# Mutations in a nanobody modelled against a Chitinophaga winged helix-turn-helix domain

The target was a winged helix-turn-helix domain-containing protein from Chitinophaga, possibly a single domain of the full protein. Every structure and every effect on binding described here was computed, not measured.

Target sequence: MERIIKTSYYDPEANEFYASHGRPRKVAPEVKKVYKCLYDNANKLISREAIMDNVFGKDNHDINKLYVYISRIRRIIKDHFGSRIHNVRGKGYKLIVPVT

Starting nanobody (VHH), numbered sequentially along the chain: QVQLQESGGGLVQPGGSLRLSCSASGSVSGIFIMGWYRQALGKQRELVANINIDGEAYYIDSVKGRFTISRDNAKNMVYLQMNSLKPEDTAVYFCNAVQASVTVRRLVLRYWGQGTQVTVSS

This is the structural model for those sequences.
Amino acid sequence: MERIIKTSYYDPEANEFYASHGRPRKVAPEVKKVYKCLYDNANKLISREAIMDNVFGKDNHDINKLYVYISRIRRIIKDHFGSRIHNVRGKGYKLIVPVT
Amino acid sequence: QVQLQESGGGLVQPGGSLRLSCSASGSVSGIFIMGWYRQALGKQRELVANINIDGEAYYIDSVKGRFTISRDNAKNMVYLQMNSLKPEDTAVYFCNAVQASVTVRRLVLRYWGQGTQVTVSS
Repeated sequence: MERIIKTSYYDPEANEFYASHGRPRKVAPEVKKVYKCLYDNANKLISREAIMDNVFGKDNHDINKLYVYISRIRRIIKDHFGSRIHNVRGKGYKLIVPVT
Repeated sequence: QVQLQESGGGLVQPGGSLRLSCSASGSVSGIFIMGWYRQALGKQRELVANINIDGEAYYIDSVKGRFTISRDNAKNMVYLQMNSLKPEDTAVYFCNAVQASVTVRRLVLRYWGQGTQVTVSS
């Protein structure tokens, strides 16, 4: 019997995460904004400051919130077919997603 | 590539029923989710129902008990039986397929049909 592959996945157009049976996952709006920001810059380095500008606004940086949200995203995407967040020491983050 | 073709849309009175069909053709190996989304005029596209290869289905709350999704894995078909239709169900309905790539490990691809119009009005 052929093995059937099932995985959780992400829809970038709706900014929605799905479980492997197709149920939308509950994810906090700001966590989704951080992920969308990383996803729009997939496979490229983006600075922590640029992420916070996008998600929190230039006058509302909160690095501790960003670290919490990154940690939550790592748990969410751990089974997304190899997607991962790479911390580039001293520079920022890079979301690695598979390409064709 | 996967091509999706919808059929079964139309005009129906409130309380009526329609059955949508969608066929997947082309390189269909690895499709593990098929589903239906809808987009009403002036609104964002929203999920209606998804079904996995094992037949486990998910429905949004507004259609539970009225809509039933089913699939024929051998024919790569998905169906949406829509009963007790309401004017707020009026939208373009899109078939969607989610595929695990057989050639690029760790790649998930999504495909969309062109859509079929469902109009519920008296």

The site included the target's Ile4–Thr7 loop, the strand bearing Tyr9 and Asp11, the His21–Pro24 loop and Phe81. All three of the nanobody's complementarity-determining regions (CDRs) and part of its framework made contact. In each round, a script mutated the current lead, initially the starting nanobody, and the variant was compared with that lead.

## Round 1: p.Tyr58Ser/p.Ala100His

In the binder, CDR2 Tyr58 rested on target Arg23 and Pro24, while CDR3 Ala100 lay against target Ile5 and Phe81. Replacing them with serine and histidine was predicted to impair binding severely, and the pair was discarded.

The variant could not be placed reliably on the target. Serine removed a broad ring and histidine added polar bulk beside hydrophobic residues, so either might have been responsible.

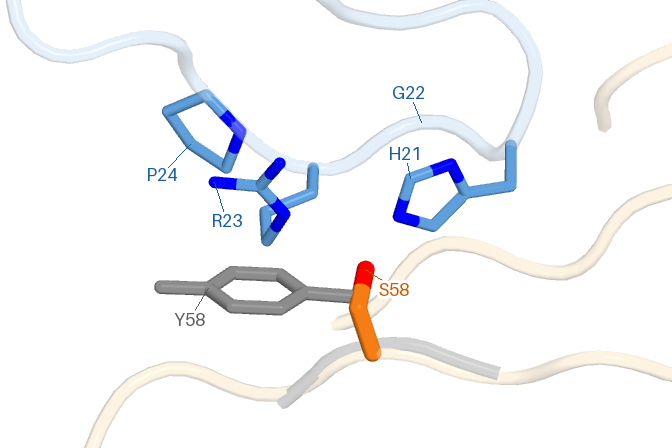
The p.Tyr58Ser mutation, superposed on the lead's pose near target His21–Pro24, with the old side chain gray, the new one orange and target residues blue. These views use one predicted model apiece and draw its polar contacts as dashes; only those that persist from model to model count as bonds in the text.

## Round 2: p.Tyr58Glu

Binder Tyr58, the partner of target Arg23 and Pro24, was changed to glutamate on its own. This variant came out far behind in the prediction and was not kept.

No dependable binding mode emerged. Although a carboxylate could in principle pair with Arg23, the result suggested that this loop needed a flat surface to pack against more than an opposite charge.

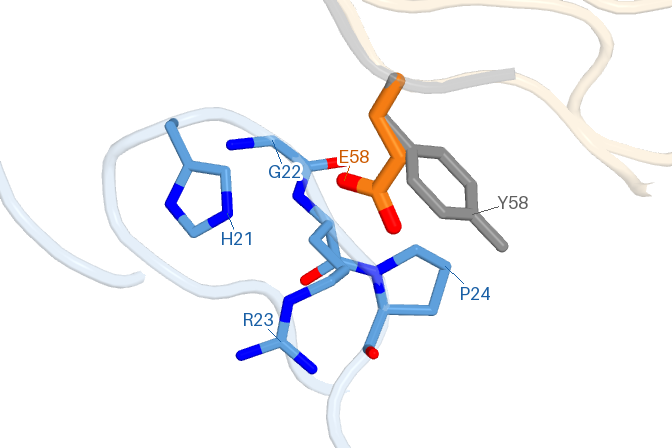
The p.Tyr58Glu mutation, superposed on the lead's pose near target His21–Pro24.

## Round 3: p.Asn52Leu/p.Val108Met

Binder Asn52 in CDR2, which touched target His21, became leucine, and CDR3 Val108, which touched target Phe81, became methionine. The combination was predicted to impair binding greatly, leaving the current lead in place.

The model found no convincing complex. Leucine cannot form the side-chain hydrogen bonds of asparagine, and methionine may have been too long for the space beside Phe81, but their effects were not separated.

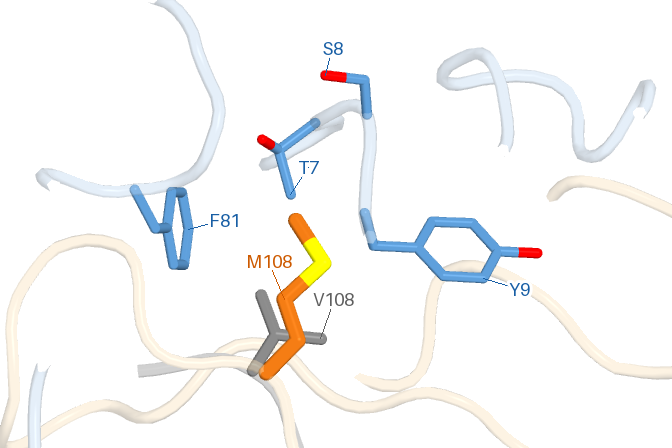
The p.Val108Met mutation, superposed on the lead's pose near target Thr7, Ser8, Tyr9 and Phe81.

## Round 4: p.Phe32Thr

Phe32 in the binder's CDR1 spanned target Lys6, Thr7 and Tyr9. With threonine in its place, the nanobody fell far behind in the prediction and was set aside.

Its position on the target became uncertain. A short, polar side chain probably could not cover the surface that the phenyl ring had buried.

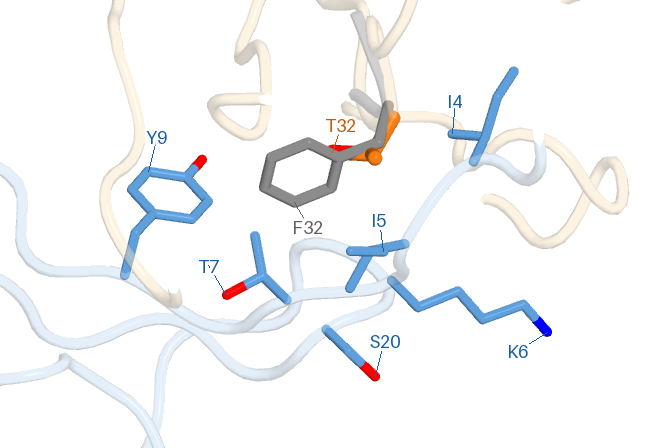
The p.Phe32Thr mutation beside target Ile4–Thr7, Tyr9 and Ser20.

## Round 5: p.Arg110Ile

Binder Arg110 in CDR3 lay against target Asp11 and formed a salt bridge with it. Substituting isoleucine left predicted binding essentially unchanged, and the current lead retained arginine.

Ile110 packed against target Tyr9 and Asp11, while binder Asn52 lost contact with target His21. The salt bridge thus appeared dispensable, perhaps because nonpolar packing on the strand made up for it.

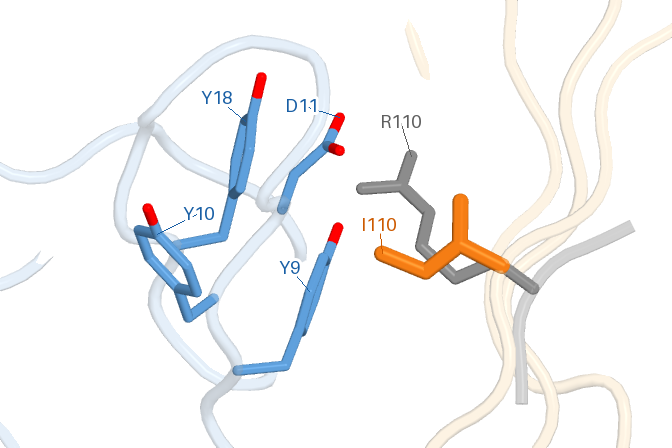
The p.Arg110Ile mutation beside target Tyr9, Tyr10, Asp11 and Tyr18.

## Round 6: p.Ala100Asp

Aspartate replaced binder Ala100, the small residue in contact with target Ile5 and Phe81. Binding was predicted to be heavily impaired, and the mutation was dropped.

No credible pose was obtained. Burying a carboxylate against these hydrophobic side chains would strip it of water without supplying a charged partner, a likely reason for the loss.

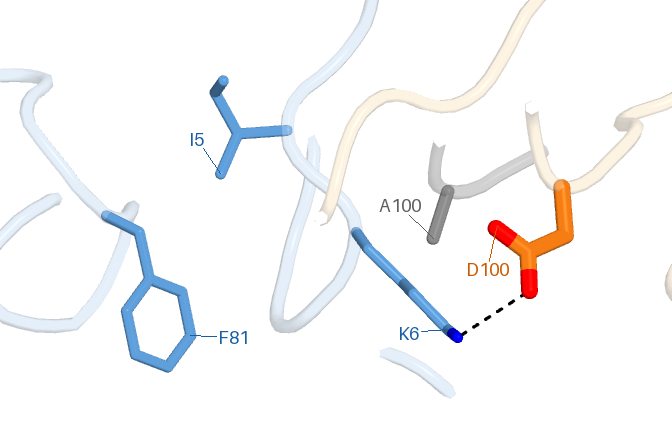
The p.Ala100Asp mutation beside target Ile5, Lys6 and Phe81.

## Round 7: p.Asp54Pro/p.Tyr58Arg

Both mutations lay in the binder's CDR2, where Asp54 formed a salt bridge with target Lys6 and Tyr58 covered target Arg23 and Pro24. The double mutant came out well behind the current lead in the prediction and went no further.

The complex was not modelled with confidence. Proline removed an acidic partner of Lys6 and restricted the backbone, while arginine brought positive charge toward Arg23. Either or both could have been costly.

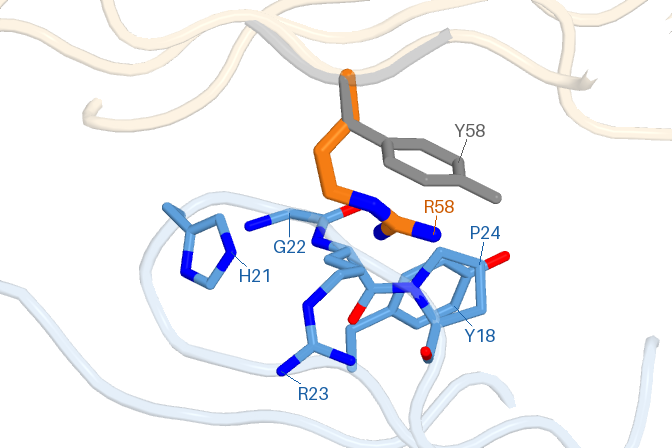
The p.Tyr58Arg mutation, superposed on the lead's pose near target Tyr18 and His21–Pro24.

## Round 8: p.Phe32Leu/p.Asn50Leu

Leucine was introduced at binder Phe32, which contacted target Lys6, Thr7 and Tyr9, and at CDR2 Asn50, which touched target Gly22 and hydrogen-bonded to its backbone. Together they were predicted to impair binding sharply, so neither was retained.

The variant had no well-defined placement. Leucine preserved hydrophobicity at position 32 but lacked the ring, and at position 50 it could not supply the side-chain hydrogen bond. The share of each remained unknown.

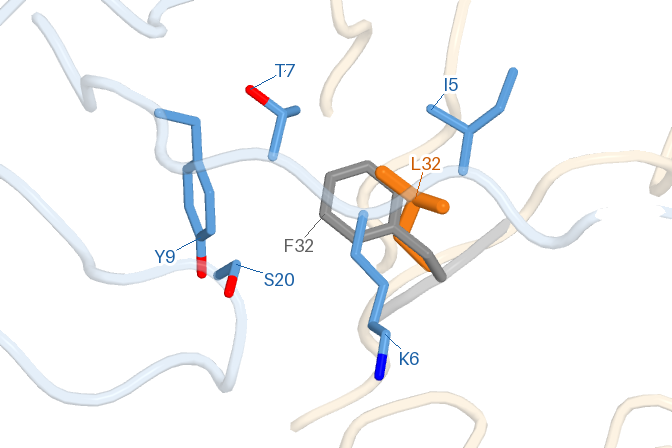
The p.Phe32Leu mutation, superposed on the lead's pose near target Ile5–Thr7, Tyr9 and Ser20.

## Round 9: p.Tyr58Phe

This mutation removed only the hydroxyl from binder Tyr58, whose side chain lay on target Arg23 and Pro24. The variant came out about level in the prediction, and the current lead stood.

Phe58 kept the same partners, although binder Asn52 no longer touched target His21. Set against the glutamate result, this suggested that the aromatic ring mattered and the hydroxyl contributed little.

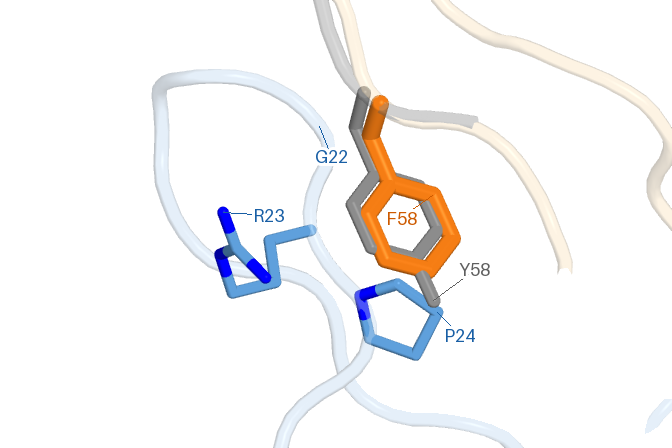
The p.Tyr58Phe mutation beside target Gly22, Arg23 and Pro24.

## Round 10: p.Ala100Pro

Binder Ala100, lying against target Ile5 and Phe81, was next exchanged for proline. The mutation was predicted to improve binding, and this variant became the current lead.

Pro100 touched the same residues, but the nanobody shifted on the target. Binder Phe32 left target Lys6 and reached Ile5 and Phe81, and binder Asn52 gained a hydrogen bond to the backbone of target Ser20. Binder Tyr37 lost its hydrogen bond to target Tyr18, and binder Arg106 moved off Phe81. Proline, compact and nonpolar, probably suited the hydrophobic patch and may also have stiffened CDR3.

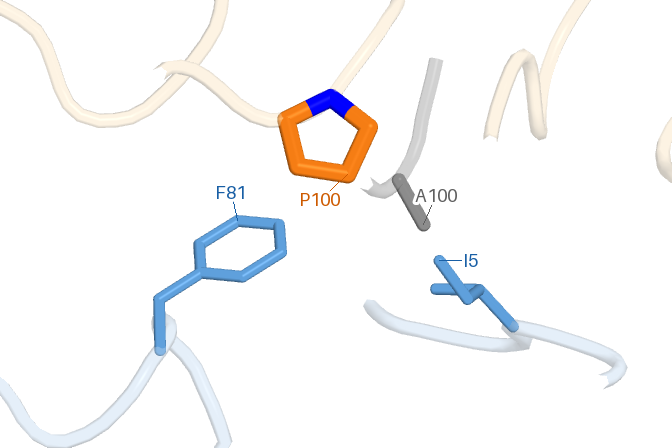
The p.Ala100Pro mutation beside target Ile5 and Phe81.

## Round 11: p.Asp54Glu/p.Val104Gly

In the Pro100 lead, binder Asp54 was paired with target Lys6, and CDR3 Val104 rested on target Val99. The variant carrying glutamate and glycine at these positions came out ahead in the prediction, and both mutations were carried forward.

Glu54 preserved the salt bridge with a longer side chain. The backbone of Gly104 hydrogen-bonded to target Asn43, and binder Arg106 gained contact with Tyr39 in a target helix. Glycine may have let CDR3 bend toward these residues, but neither mutation was tested alone, so the gain could not be assigned.

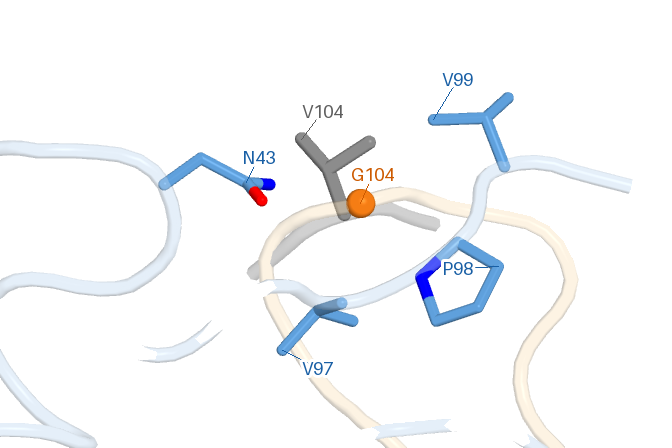
The p.Val104Gly mutation near target Asn43, Val97, Pro98 and Val99.

## Round 12: p.Glu54Pro/p.Tyr58Met

Proline replaced binder Glu54, a salt-bridge partner of target Lys6, and methionine replaced binder Tyr58, which now covered target Gly22, Arg23 and Pro24. A large impairment of binding was predicted, and the current lead was unchanged.

No reliable complex was found. As in round 7, an acid and a ring were removed together. Flexible methionine may have been a poor substitute for a flat aromatic face, but proline could also have accounted for the result.

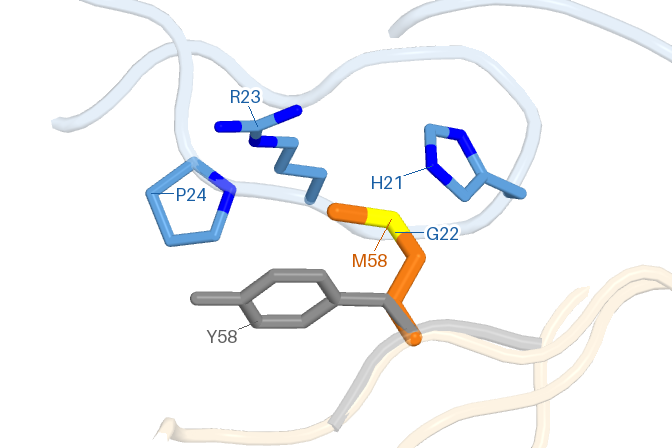
The p.Tyr58Met mutation, superposed on the lead's pose near target His21–Pro24.

## Round 13: p.Val108Tyr

Binder Val108, in contact with target Phe81, was enlarged to tyrosine. The prediction put this variant far behind, and valine was kept.

The model could not settle on a binding mode. A ring next to Phe81 might have offered aromatic packing, but the space probably could not accommodate it, in keeping with the methionine-containing variant of round 3.

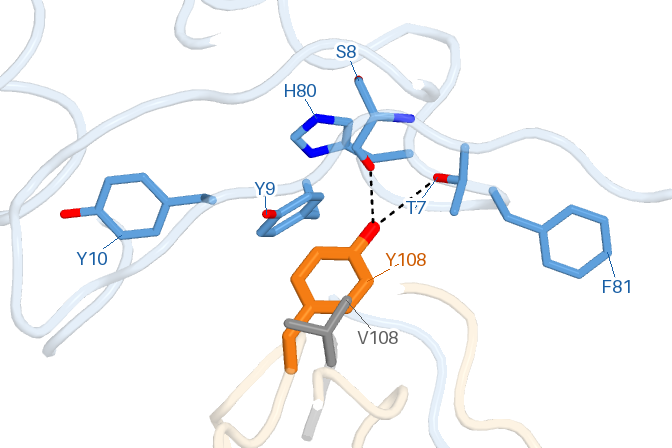
The p.Val108Tyr mutation near target Thr7–Tyr10, His80 and Phe81.

## Round 14: p.Gly30Ile/p.Ala57His

Binder Gly30 in CDR1 only grazed target Ile5, and Ala57 in CDR2 made similarly faint contact with target His21. Isoleucine and histidine at these positions were predicted to impair binding drastically and were rejected.

There was no trustworthy pose, and the slight original contacts did not explain so large an effect. Crowding, or the loss of a backbone shape permitted by glycine, remained possible causes.

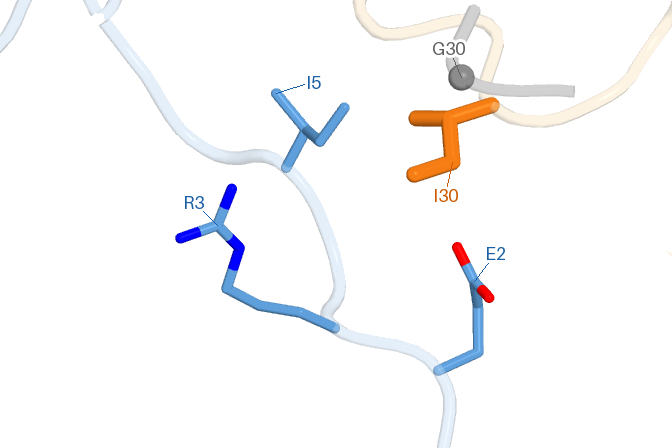
The p.Gly30Ile mutation, superposed on the lead's pose near target Glu2, Arg3 and Ile5.

## Round 15: p.Pro100Ala/p.Arg110Trp

Binder Pro100, against target Ile5 and Phe81, reverted to alanine, while binder Arg110, salt-bridged to target Asp11, became tryptophan. This pair came out behind in the prediction and was not adopted.

Ala100 kept the same neighbours. Trp110 packed along target Tyr9, Tyr10 and Asp11 and hydrogen-bonded to the Tyr10 backbone, but the salt bridge was gone. The pose also shifted, largely undoing the contact changes of round 10: binder Phe32 left target Ile5 and Phe81, binder Asn52 lost its bond to target Ser20, and binder Tyr37 regained its bond to target Tyr18. This pattern pointed to the loss of proline, although a cost from tryptophan could not be excluded.

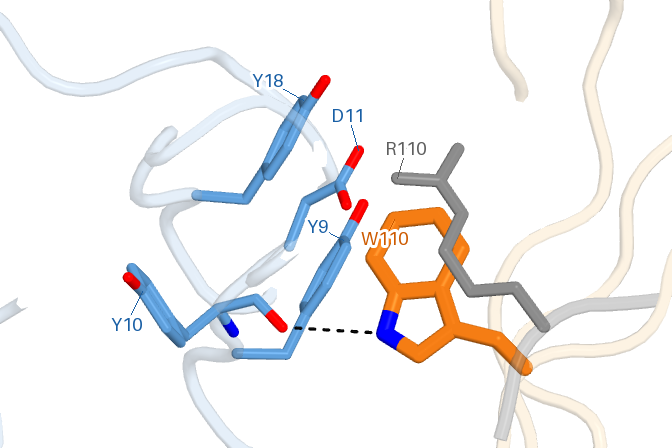
The p.Arg110Trp mutation beside target Tyr9, Tyr10, Asp11 and Tyr18.

## Round 16: p.Ser101Lys/p.Val108Tyr

In the binder's CDR3, Ser101 lightly brushed target Thr100, and Val108 lay against target Phe81. Introducing lysine and tyrosine was predicted to impair binding profoundly, and the current lead was retained.

Again the nanobody could not be positioned with confidence. Tyr108 alone had produced a similar result in round 13, so little could be inferred about lysine except that it offered no rescue.

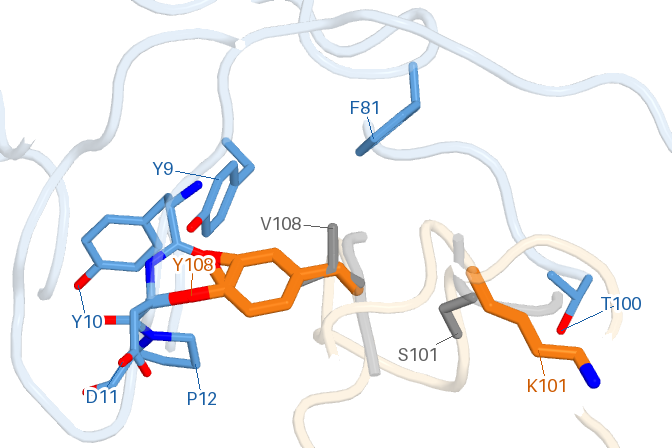
The p.Ser101Lys/p.Val108Tyr mutations near target Tyr9–Pro12, Phe81 and Thr100.

## Final design: p.Asp54Glu/p.Ala100Pro/p.Val104Gly

The best design overall was the lead established in round 11. It came out far ahead of the starting nanobody in the prediction, although its interface was modelled with only moderate confidence.

Final sequence: QVQLQESGGGLVQPGGSLRLSCSASGSVSGIFIMGWYRQALGKQRELVANINIEGEAYYIDSVKGRFTISRDNAKNMVYLQMNSLKPEDTAVYFCNAVQPSVTGRRLVLRYWGQGTQVTVSS

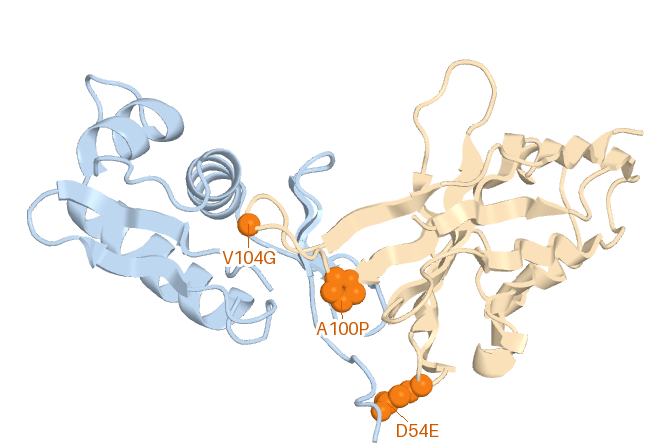
The whole final complex, with the target pale blue, the binder pale orange and side chains that differ from the start shown as orange spheres.

## What the predictions favored at this site

The predictions favored close nonpolar packing around target Ile5, Tyr9 and Phe81. This came from an aromatic ring at binder position 32, a compact residue at 100, with proline preferred to alanine, and valine at 108. The target's Gly22–Pro24 loop was best served by an aromatic residue at binder position 58, where tyrosine and phenylalanine were comparable.

Polar contacts surrounded this packing in the final model. Binder Asn50 and Asn52 hydrogen-bonded to the backbones of target Gly22 and Ser20, and binder Glu54 and Glu56 paired with target Lys6. In CDR3, the Gly104 backbone reached target Asn43, while binder Arg106 and Leu107 lay against target Tyr39. None of these residues was tested in isolation. Binder position 110 was more permissive, accepting isoleucine in place of the arginine that paired with target Asp11.

The clearest changes to avoid were a small polar residue at binder position 32, negative charge at 58 or 100, and a bulky ring at 108. Proline at 54, leucine at 50 or 52, and added bulk at 30 or 57 were also suspect, but appeared only in double mutants predicted to impair binding.